The site on this three-helix bundle dimerization domain-containing protein, from an unclassified Amycolatopsis, posed a problem of mixed chemistry. Its largely helical surface set aromatic and aliphatic side chains beside arginines and carboxylates, so a binder had to cover greasy surface without stranding a charge. The binder was a nanobody, numbered here sequentially along its chain. Every structure and every conclusion about binding below comes from computation, not measurement.

Target: MTQQIGMDELTAREEDFGFDALVARLVEEYGEGRRRDIERVVTAERERLSGAEVRSFLPVLAERAARDHLEMTSA

Starting nanobody: QVQLQESGGGLVQAGGSLRVSCAASGRTSSIKDVAWFRQAPGKEREFLAAMLGDRYTFYGDSVRGRFTISRDYAKNSVDLQLDGLRPEDTAVYYCAASTTRIYGLSESDFSYWGQGTQVTVSS

In silico complex, binder last:
């Protein structure tokens, strides 16, 4: 059986890569000391957006939400 | 209370370029997100690109790498640069705006629409 890797698996890998890249960019910008907070916020946004139809849009939405959170808690 | 006006459409040969612009008037400070869509005859309106606030951009798959959304602060507009145009890009191009943050890229996510500008690409 020649199994095409399911399109769902390929889409999930692409989505994971997009969110991993987002976390990396935010850590670079806000510092390694914020890594856990960044990971928690991004994970929470992924969960909140889990039902969204346009999956490739989610890292951009999560970035906007995460930056708002990080700016509010930077003091 | 927000009015949108597109400009910059026209006739261009395949491989050519155009820049379309979206100027807003009225209560423009209330605008949060802006997007470009297009509609070819007999087809549904297709999402092309979004400018979320001042800095976040997102592109539809069919136009990524060819179209570029940007703000023109001198003209106070949100522009879409159309490069590498093909006959299948022929459509009416619409500017859309939301006064709340969008979470989707469908027509229903935007409350304000321009009348559109025709882009025609000849082979």
């Amino acid at each position: 059986m020649t199994q095409q890797i399911g399109m769902d698996e390929l889409t999930a890998r692409e989505e994971d890569f997009g969110f991993d890249a987002l976390v990396a960019r935010l850590v670079e910008e806000y510092g390694e000391g914020r890594r856990r907070d960044i990971e928690r916020v991004v994970t929470a946004e992924r969960e909140r957006l889990s039902g969204a139809e346009v999956r490739s849009f989610l890292p951009v939405l999560a970035e906007r939400a995460a930056r708002d959170h990080l700016e509010m808690t930077s003091a | 209370q927000v009015q949108l006006q597109e400009s910059g459409g026209g006739l261009v040969q395949a491989g050519g370029s155009l820049r379309v612009s979206c100027a807003a008037s009225g209560r423009t400070s209330s605008i949060k997100d802006v997007a470009w869509f297009r509609q070819a005859p007999g087809k549904e309106r297709e999402f092309l690109a979004a400018m979320l606030g001042d800095r976040y951009t997102f592109y539809g798959d069919s136009v990524r790498g060819r179209f570029t959304i940007s703000r023109d602060y001198a003209k106070n507009s949100v522009d879409l640069q159309l490069d590498g145009l093909r006959p299948e890009d022929t459509a009416v191009y619409y500017c859309a705006a939301s006064t709340t943050r969008i979470y989707g890229l469908s027509e229903s996510d935007f409350s304000y629409w321009g009348q559109g500008t025709q882009v025609t690409v000849s082979s």

The starting design served as the initial template, the best design so far, on which swaps were made. The first variant combined Y56N, R101I and Y103E. The nanobody's Tyr56 had lain against the target's Glu63, Arg64 and Arg67, Arg101 had paired with target Asp68, and Tyr103 had touched target Leu61. The modelled interaction got weaker, with no reliable pose. Losing two rings and a salt bridge together was plausibly too much.

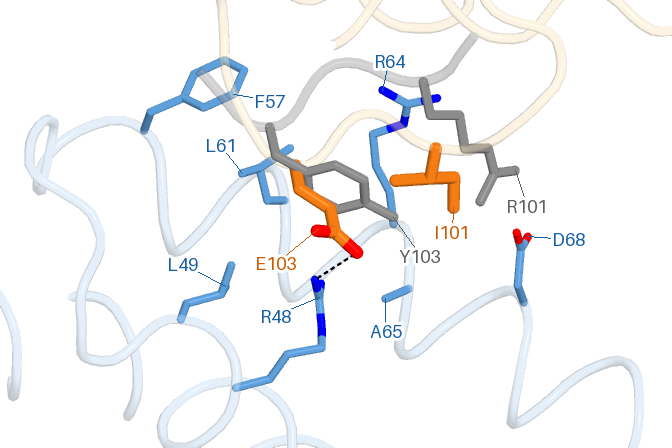
Y103E and R101I near target Leu61, Arg64 and Asp68, with old side chains gray, new ones orange and target residues blue. Throughout, dashed lines are the polar contacts of just the one model drawn; the description keeps to bonds found in a majority of the models.

Next came K32E, F58L and I102V. Lys32 had no lasting contact, Phe58 rested on target Ser56 and Phe57, and Ile102 leaned on Phe57 while its backbone hydrogen-bonded to Arg64. The predicted effect was neutral, and the template stayed. The pose shifted: Leu58 met target Val60, Val102 kept only the backbone bond, and the binder's Leu52 left Phe57. Its Phe47 reached that ring and Tyr103 reached target Ala65, perhaps compensating.

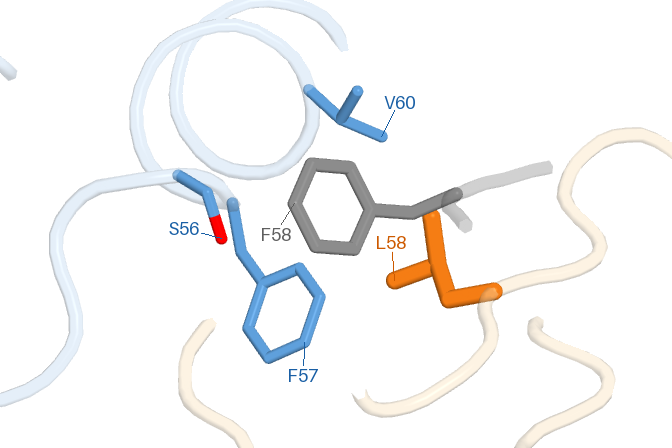
F58L beside target Ser56, Phe57 and Val60.

I102P, S106T and F110Y altered CDR3, where Ile102 touched the target's Phe57 and Arg64 but Ser106 and Phe110 had no steady partners. The set was predicted to be deleterious, and its placement was uncertain. Proline restricts the backbone, which may have disturbed the bond to Arg64, although that swap was not isolated.

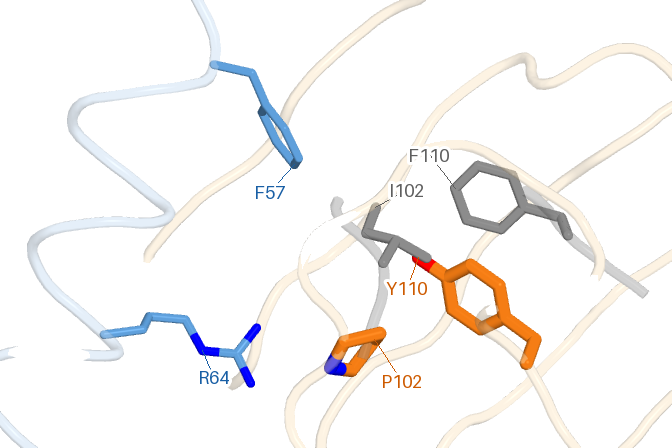
I102P and F110Y with target Phe57 and Arg64.

L52D, G53F and L105F replaced two leucines lying on target Phe57 and a glycine that grazed Arg64, which Leu52 also touched. The predicted effect was negative. No dependable complex emerged, possibly because a charge and two bulky rings had entered a close-fitting region.

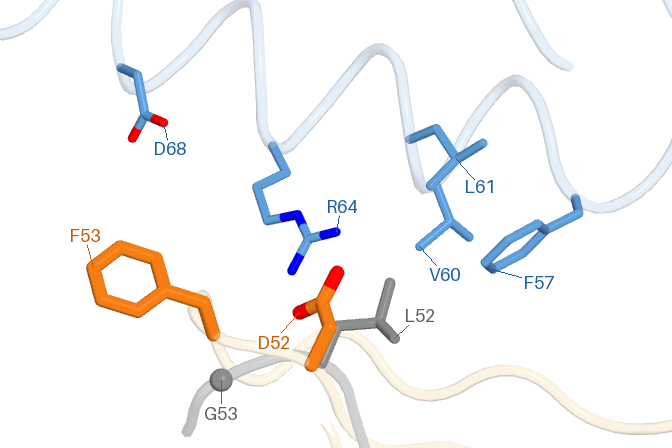
L52D and G53F overlaid on the template's pose, near target Phe57 and Arg64.

R101K alone changed the arginine that bridged to target Asp68 while lying against the like-charged Arg64. The modelled interaction weakened, leaving the pose unresolved. Lysine kept the charge, so in this background the reach or shape of the guanidinium may have mattered.

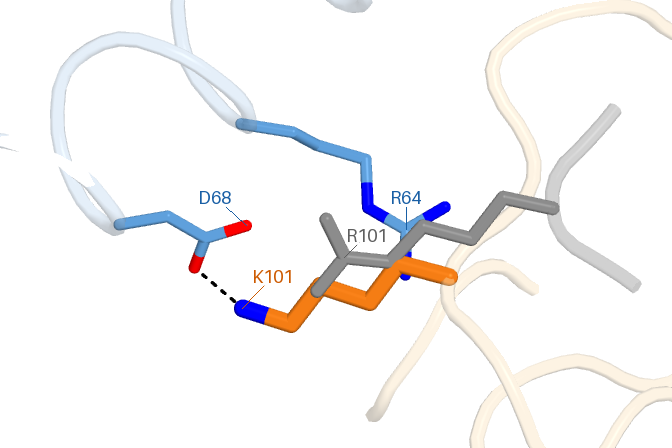
R101K with target Arg64 and Asp68.

F58Y added a hydroxyl to the ring resting on target Ser56 and Phe57. It was predicted to be beneficial, and the variant became the template. Tyr58 kept both contacts and hydrogen-bonded to Ser56, probably gaining a polar anchor at no cost in packing.

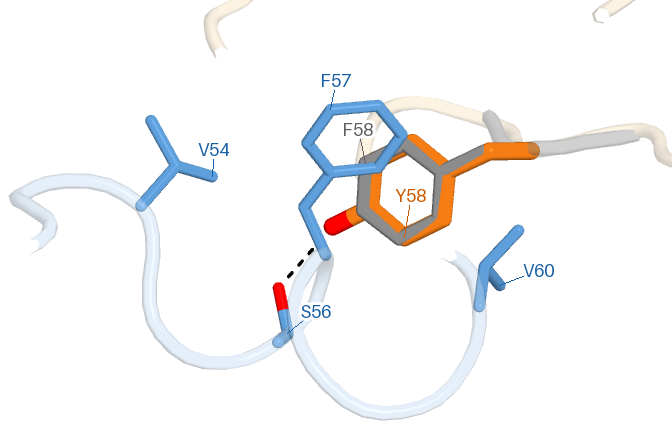
F58Y among target Val54, Ser56, Phe57 and Val60.

In that template, Tyr56 spanned the target's Val60, Glu63, Arg64 and Arg67, while Thr57 brushed Val60 and Gly104 brushed Phe57. With Y56Q, T57K and G104R, the modelled interaction got much weaker and no pose could be trusted. Two long cations beside nonpolar target residues, on an already arginine-rich face, were a likely liability.

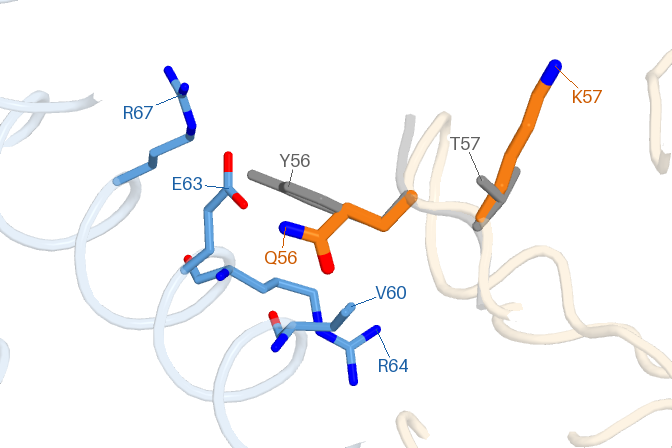
Y56Q and T57K overlaid on the template's pose, near target Val60, Glu63, Arg64 and Arg67.

Another variant carried D33E, Y58E and R101P. Asp33 and Arg101 had formed salt bridges with target Arg64 and Asp68, respectively, and Tyr58 had engaged Ser56 and Phe57. The predicted effect was strongly negative, without a settled binding mode. Both ion pairs and an aromatic contact were altered at once, so the cause could not be apportioned.

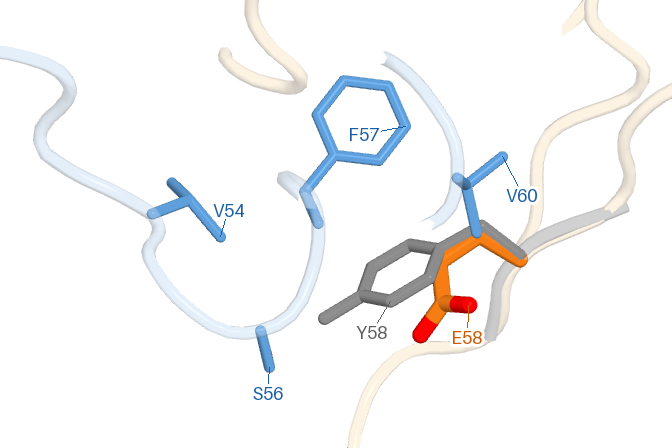
Y58E overlaid on the template's pose, near target Ser56, Phe57 and Val60.

Y56L put an aliphatic side chain in place of the ring that spanned target Val60, Glu63, Arg64 and Arg67. The modelled interaction got stronger, and the swap was carried forward. Leu56 gave up Arg67 but held the other three, and the binder's Leu52 now reached Val60. The smaller residue may have let CDR2 settle closer to the helix.

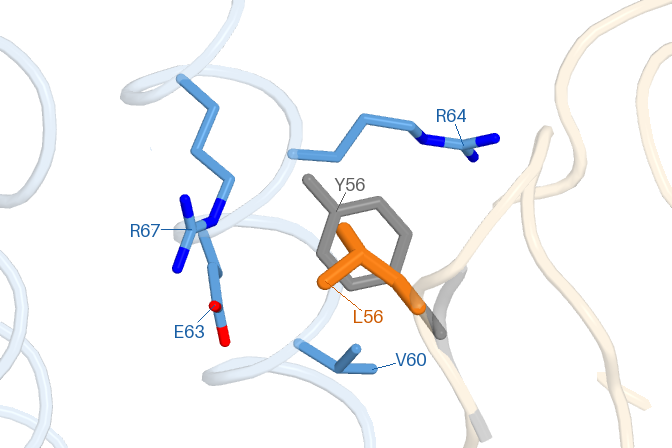
Y56L against target Val60, Glu63, Arg64 and Arg67.

D33Y, R101W and L105W placed aromatics at the two positions paired with target Arg64 and Asp68, and at a leucine touching Phe57. This was predicted to be highly deleterious. The nanobody found no convincing position, as might follow from trading both salt bridges for bulk.

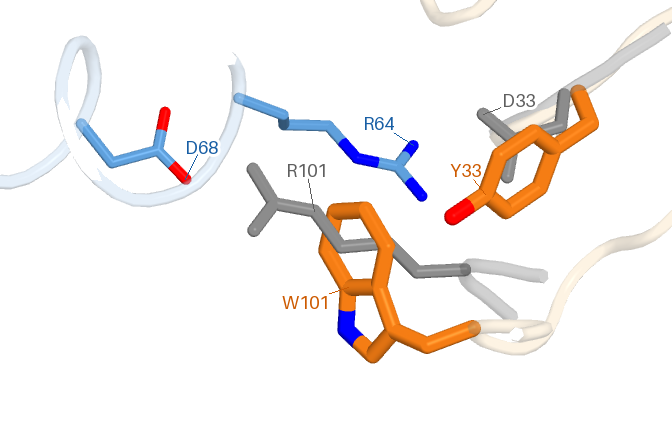
R101W and D33Y overlaid on the template's pose, by target Arg64 and Asp68.

I102D changed the residue whose side chain met target Phe57 and whose backbone bonded to Arg64. The modelled interaction became far weaker, with no clear pose. Valine had been tolerated here among other swaps, which suggests that the position needed nonpolar character and that a carboxylate was costly to bury against the ring.

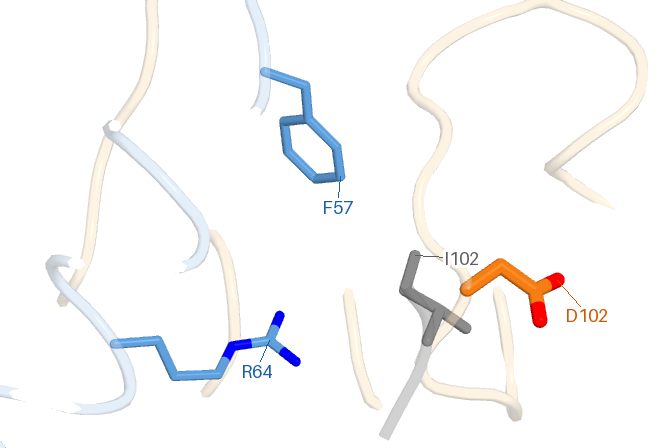
I102D near target Phe57 and Arg64.

D33N, R101D and I102W neutralized the partner of target Arg64, reversed the charge facing Asp68 and enlarged the residue on Phe57. The predicted effect was sharply negative, and the docking was indeterminate. Repulsion from Asp68 and crowding at Phe57 were both plausible.

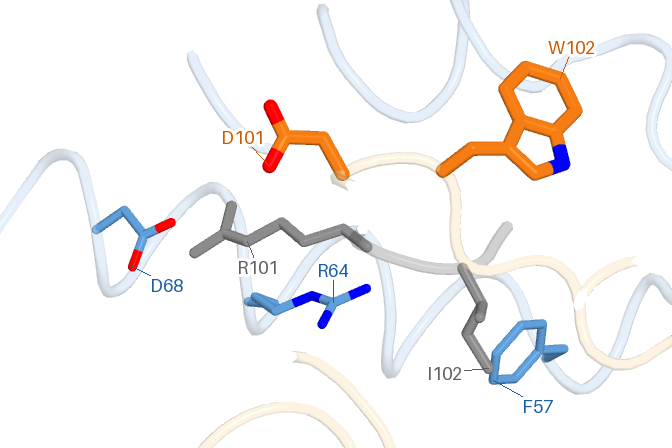
I102W and R101D overlaid on the template's pose, near target Phe57, Arg64 and Asp68.

D54G, at a position without a stable contact, was combined with L56Y and Y58F. Leu56 had touched target Val60, Glu63 and Arg64, and Tyr58 had touched Ser56, Phe57 and Val60. The modelled interaction got much weaker and lacked a credible pose. This variant was simply the starting design, which had a defined pose, plus D54G, hinting that Asp54 helped shape CDR2.

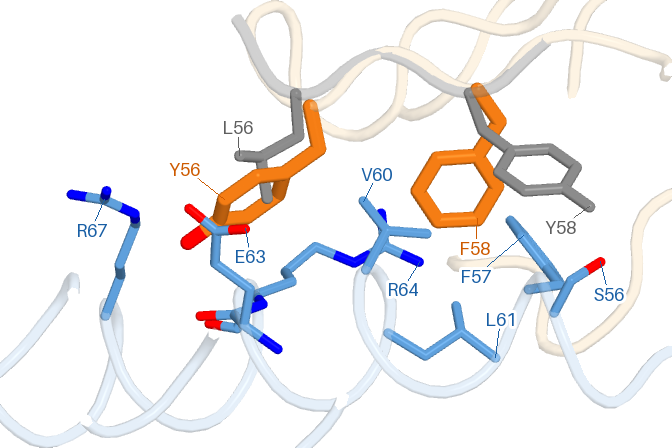
Y58F and L56Y overlaid on the template's pose, along target Ser56, Phe57, Val60 and Arg64.

R55F replaced an arginine that had no persistent target contact in this template. It was predicted to be neutral and was not kept. Phe55 lay against target Arg67, but Leu56 lost Val60, so gain and loss may have cancelled.

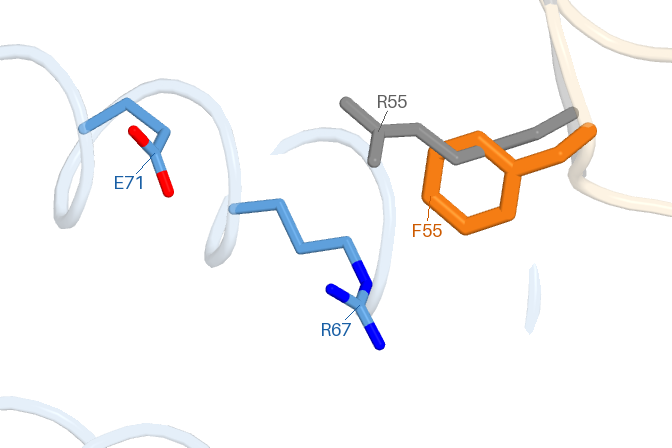
R55F near target Arg67 and Glu71.

L105M exchanged the branched side chain on target Phe57 for a longer, flexible one. The predicted effect was strongly negative. Met105 still touched Phe57 and also reached target Val54, so the contacts did not explain the result.

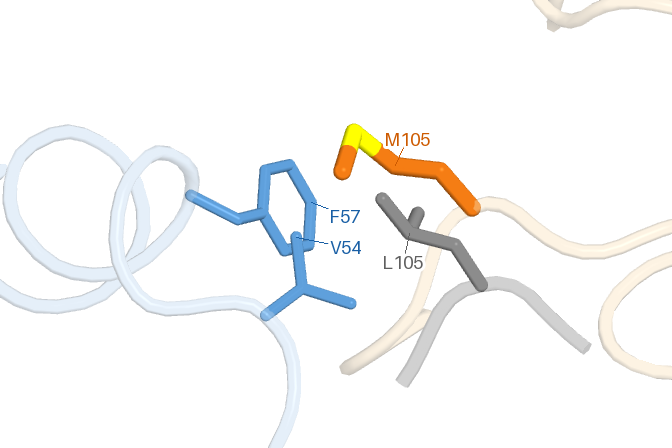
L105M with target Val54 and Phe57.

L52I, L56F and G104L were all hydrophobic swaps. Leu52 had touched target Phe57, Val60 and Arg64, Leu56 had touched Val60, Glu63 and Arg64, and Gly104 had skimmed Phe57. Together they were predicted to be very deleterious, with no reliable arrangement of the chains. Altered branching and extra volume may have spoiled a snug fit.

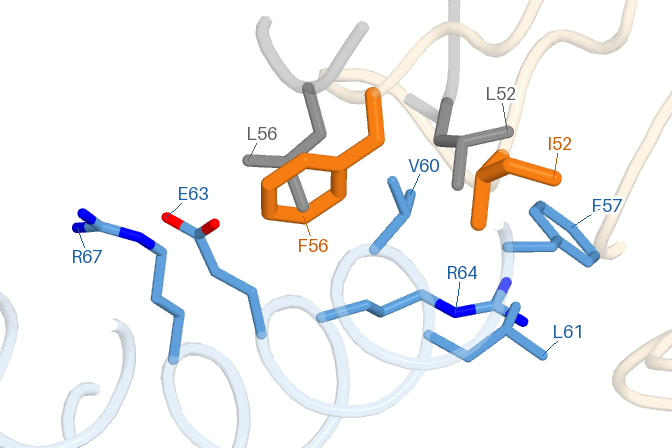
L56F and L52I by target Phe57, Val60, Glu63 and Arg64.

Y58S kept a hydroxyl but removed the ring that covered target Ser56, Phe57 and Val60. The modelled interaction weakened greatly, and the pose became uncertain. Serine was presumably too short to supply either the packing or the hydrogen bond to Ser56.

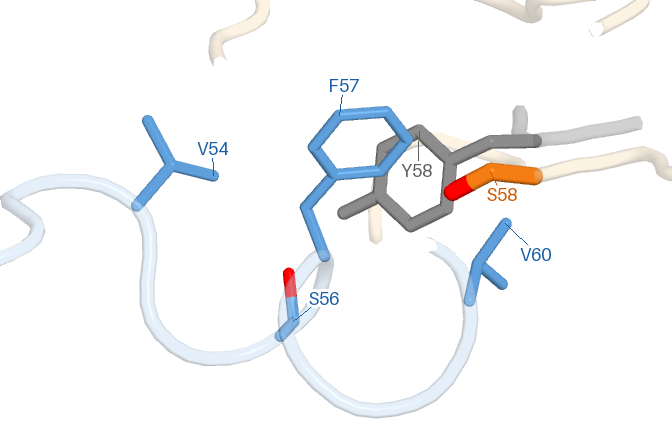
Y58S near target Ser56, Phe57 and Val60.

Y58F, R101K and Y103N came together. Tyr58 had hydrogen-bonded to target Ser56, Arg101 had bridged to Asp68, and Tyr103 by now lay on Arg48, Leu49 and Leu61. The predicted effect was positive, making this the new template. Phe58 kept its packing without the hydrogen bond. Lys101 held Asp68 and still touched Arg64, but without the close approach of like charges. Asn103 hydrogen-bonded to Arg48 and touched Leu49, while Leu56 lost Val60. The new bond and eased repulsion may have helped, but no swap could be credited separately, and R101K alone had been unfavorable in the starting background.

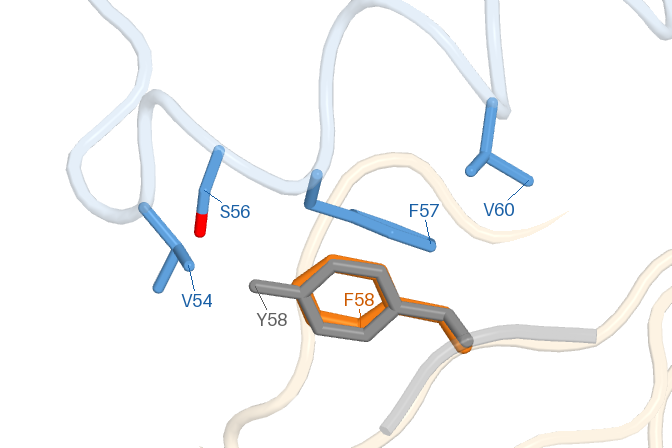
Y58F beside target Ser56, Phe57 and Val60.

L52D, by itself, changed the leucine lying on target Phe57 and Arg64. The modelled interaction got far weaker, with no trustworthy pose. Any attraction to Arg64 apparently could not repay the lost hydrophobic cover on Phe57, consistent with the earlier variant containing this swap.

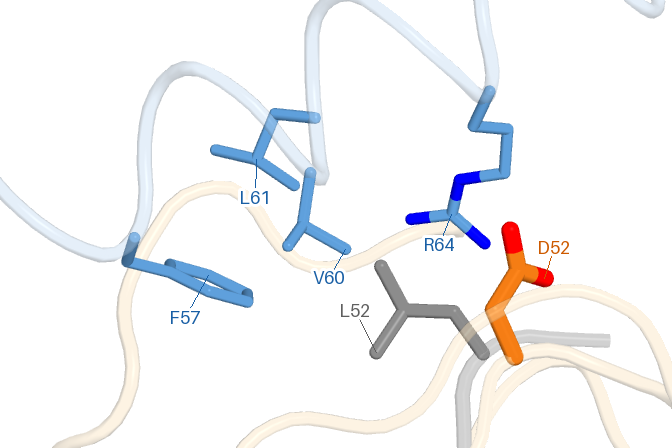
L52D overlaid on the template's pose, near target Phe57, Val60, Leu61 and Arg64.

The best design overall therefore differed from the start by Y56L, R101K and Y103N, with position 58 back at phenylalanine. Its predicted interaction was far stronger than the starting one, although the modelled interface was only moderately certain.

Final nanobody: QVQLQESGGGLVQAGGSLRVSCAASGRTSSIKDVAWFRQAPGKEREFLAAMLGDRLTFYGDSVRGRFTISRDYAKNSVDLQLDGLRPEDTAVYYCAASTTKINGLSESDFSYWGQGTQVTVSS

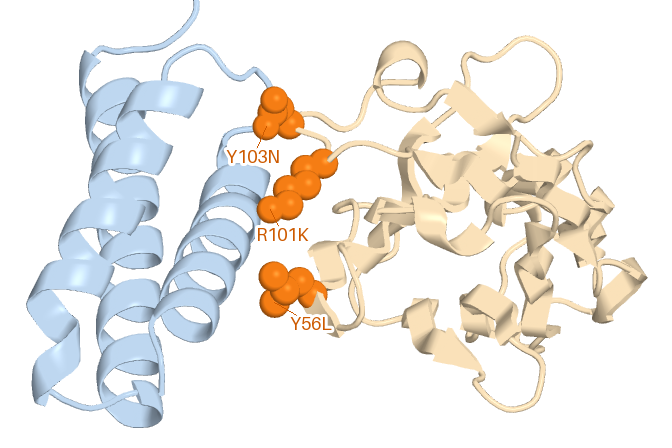
The whole final complex, with the target pale blue, the binder pale orange and side chains that differ from the start as orange spheres.

The predictions favored a fitted nonpolar cover for the target's Phe57, made from the binder's Leu52, Ile102, Leu105 and an aromatic ring at 58. Beside it, they preferred leucine to tyrosine at binder position 56, against target Glu63 and Arg64. Polar partners surrounded this core: Asp33 and the backbone of residue 102 for target Arg64, a cation at 101 for Asp68 (lysine or arginine, depending on context), and, in the best design, Asn103 for Arg48. Arg55 paired with target Glu71 in that design, though it had been replaceable earlier.

The predictions argued against carboxylates at binder positions 52 and 102, serine at 58 and methionine at 105. Less directly, since these came only in combinations, they also discouraged removing the salt bridges or crowding the residues around the target's Phe57.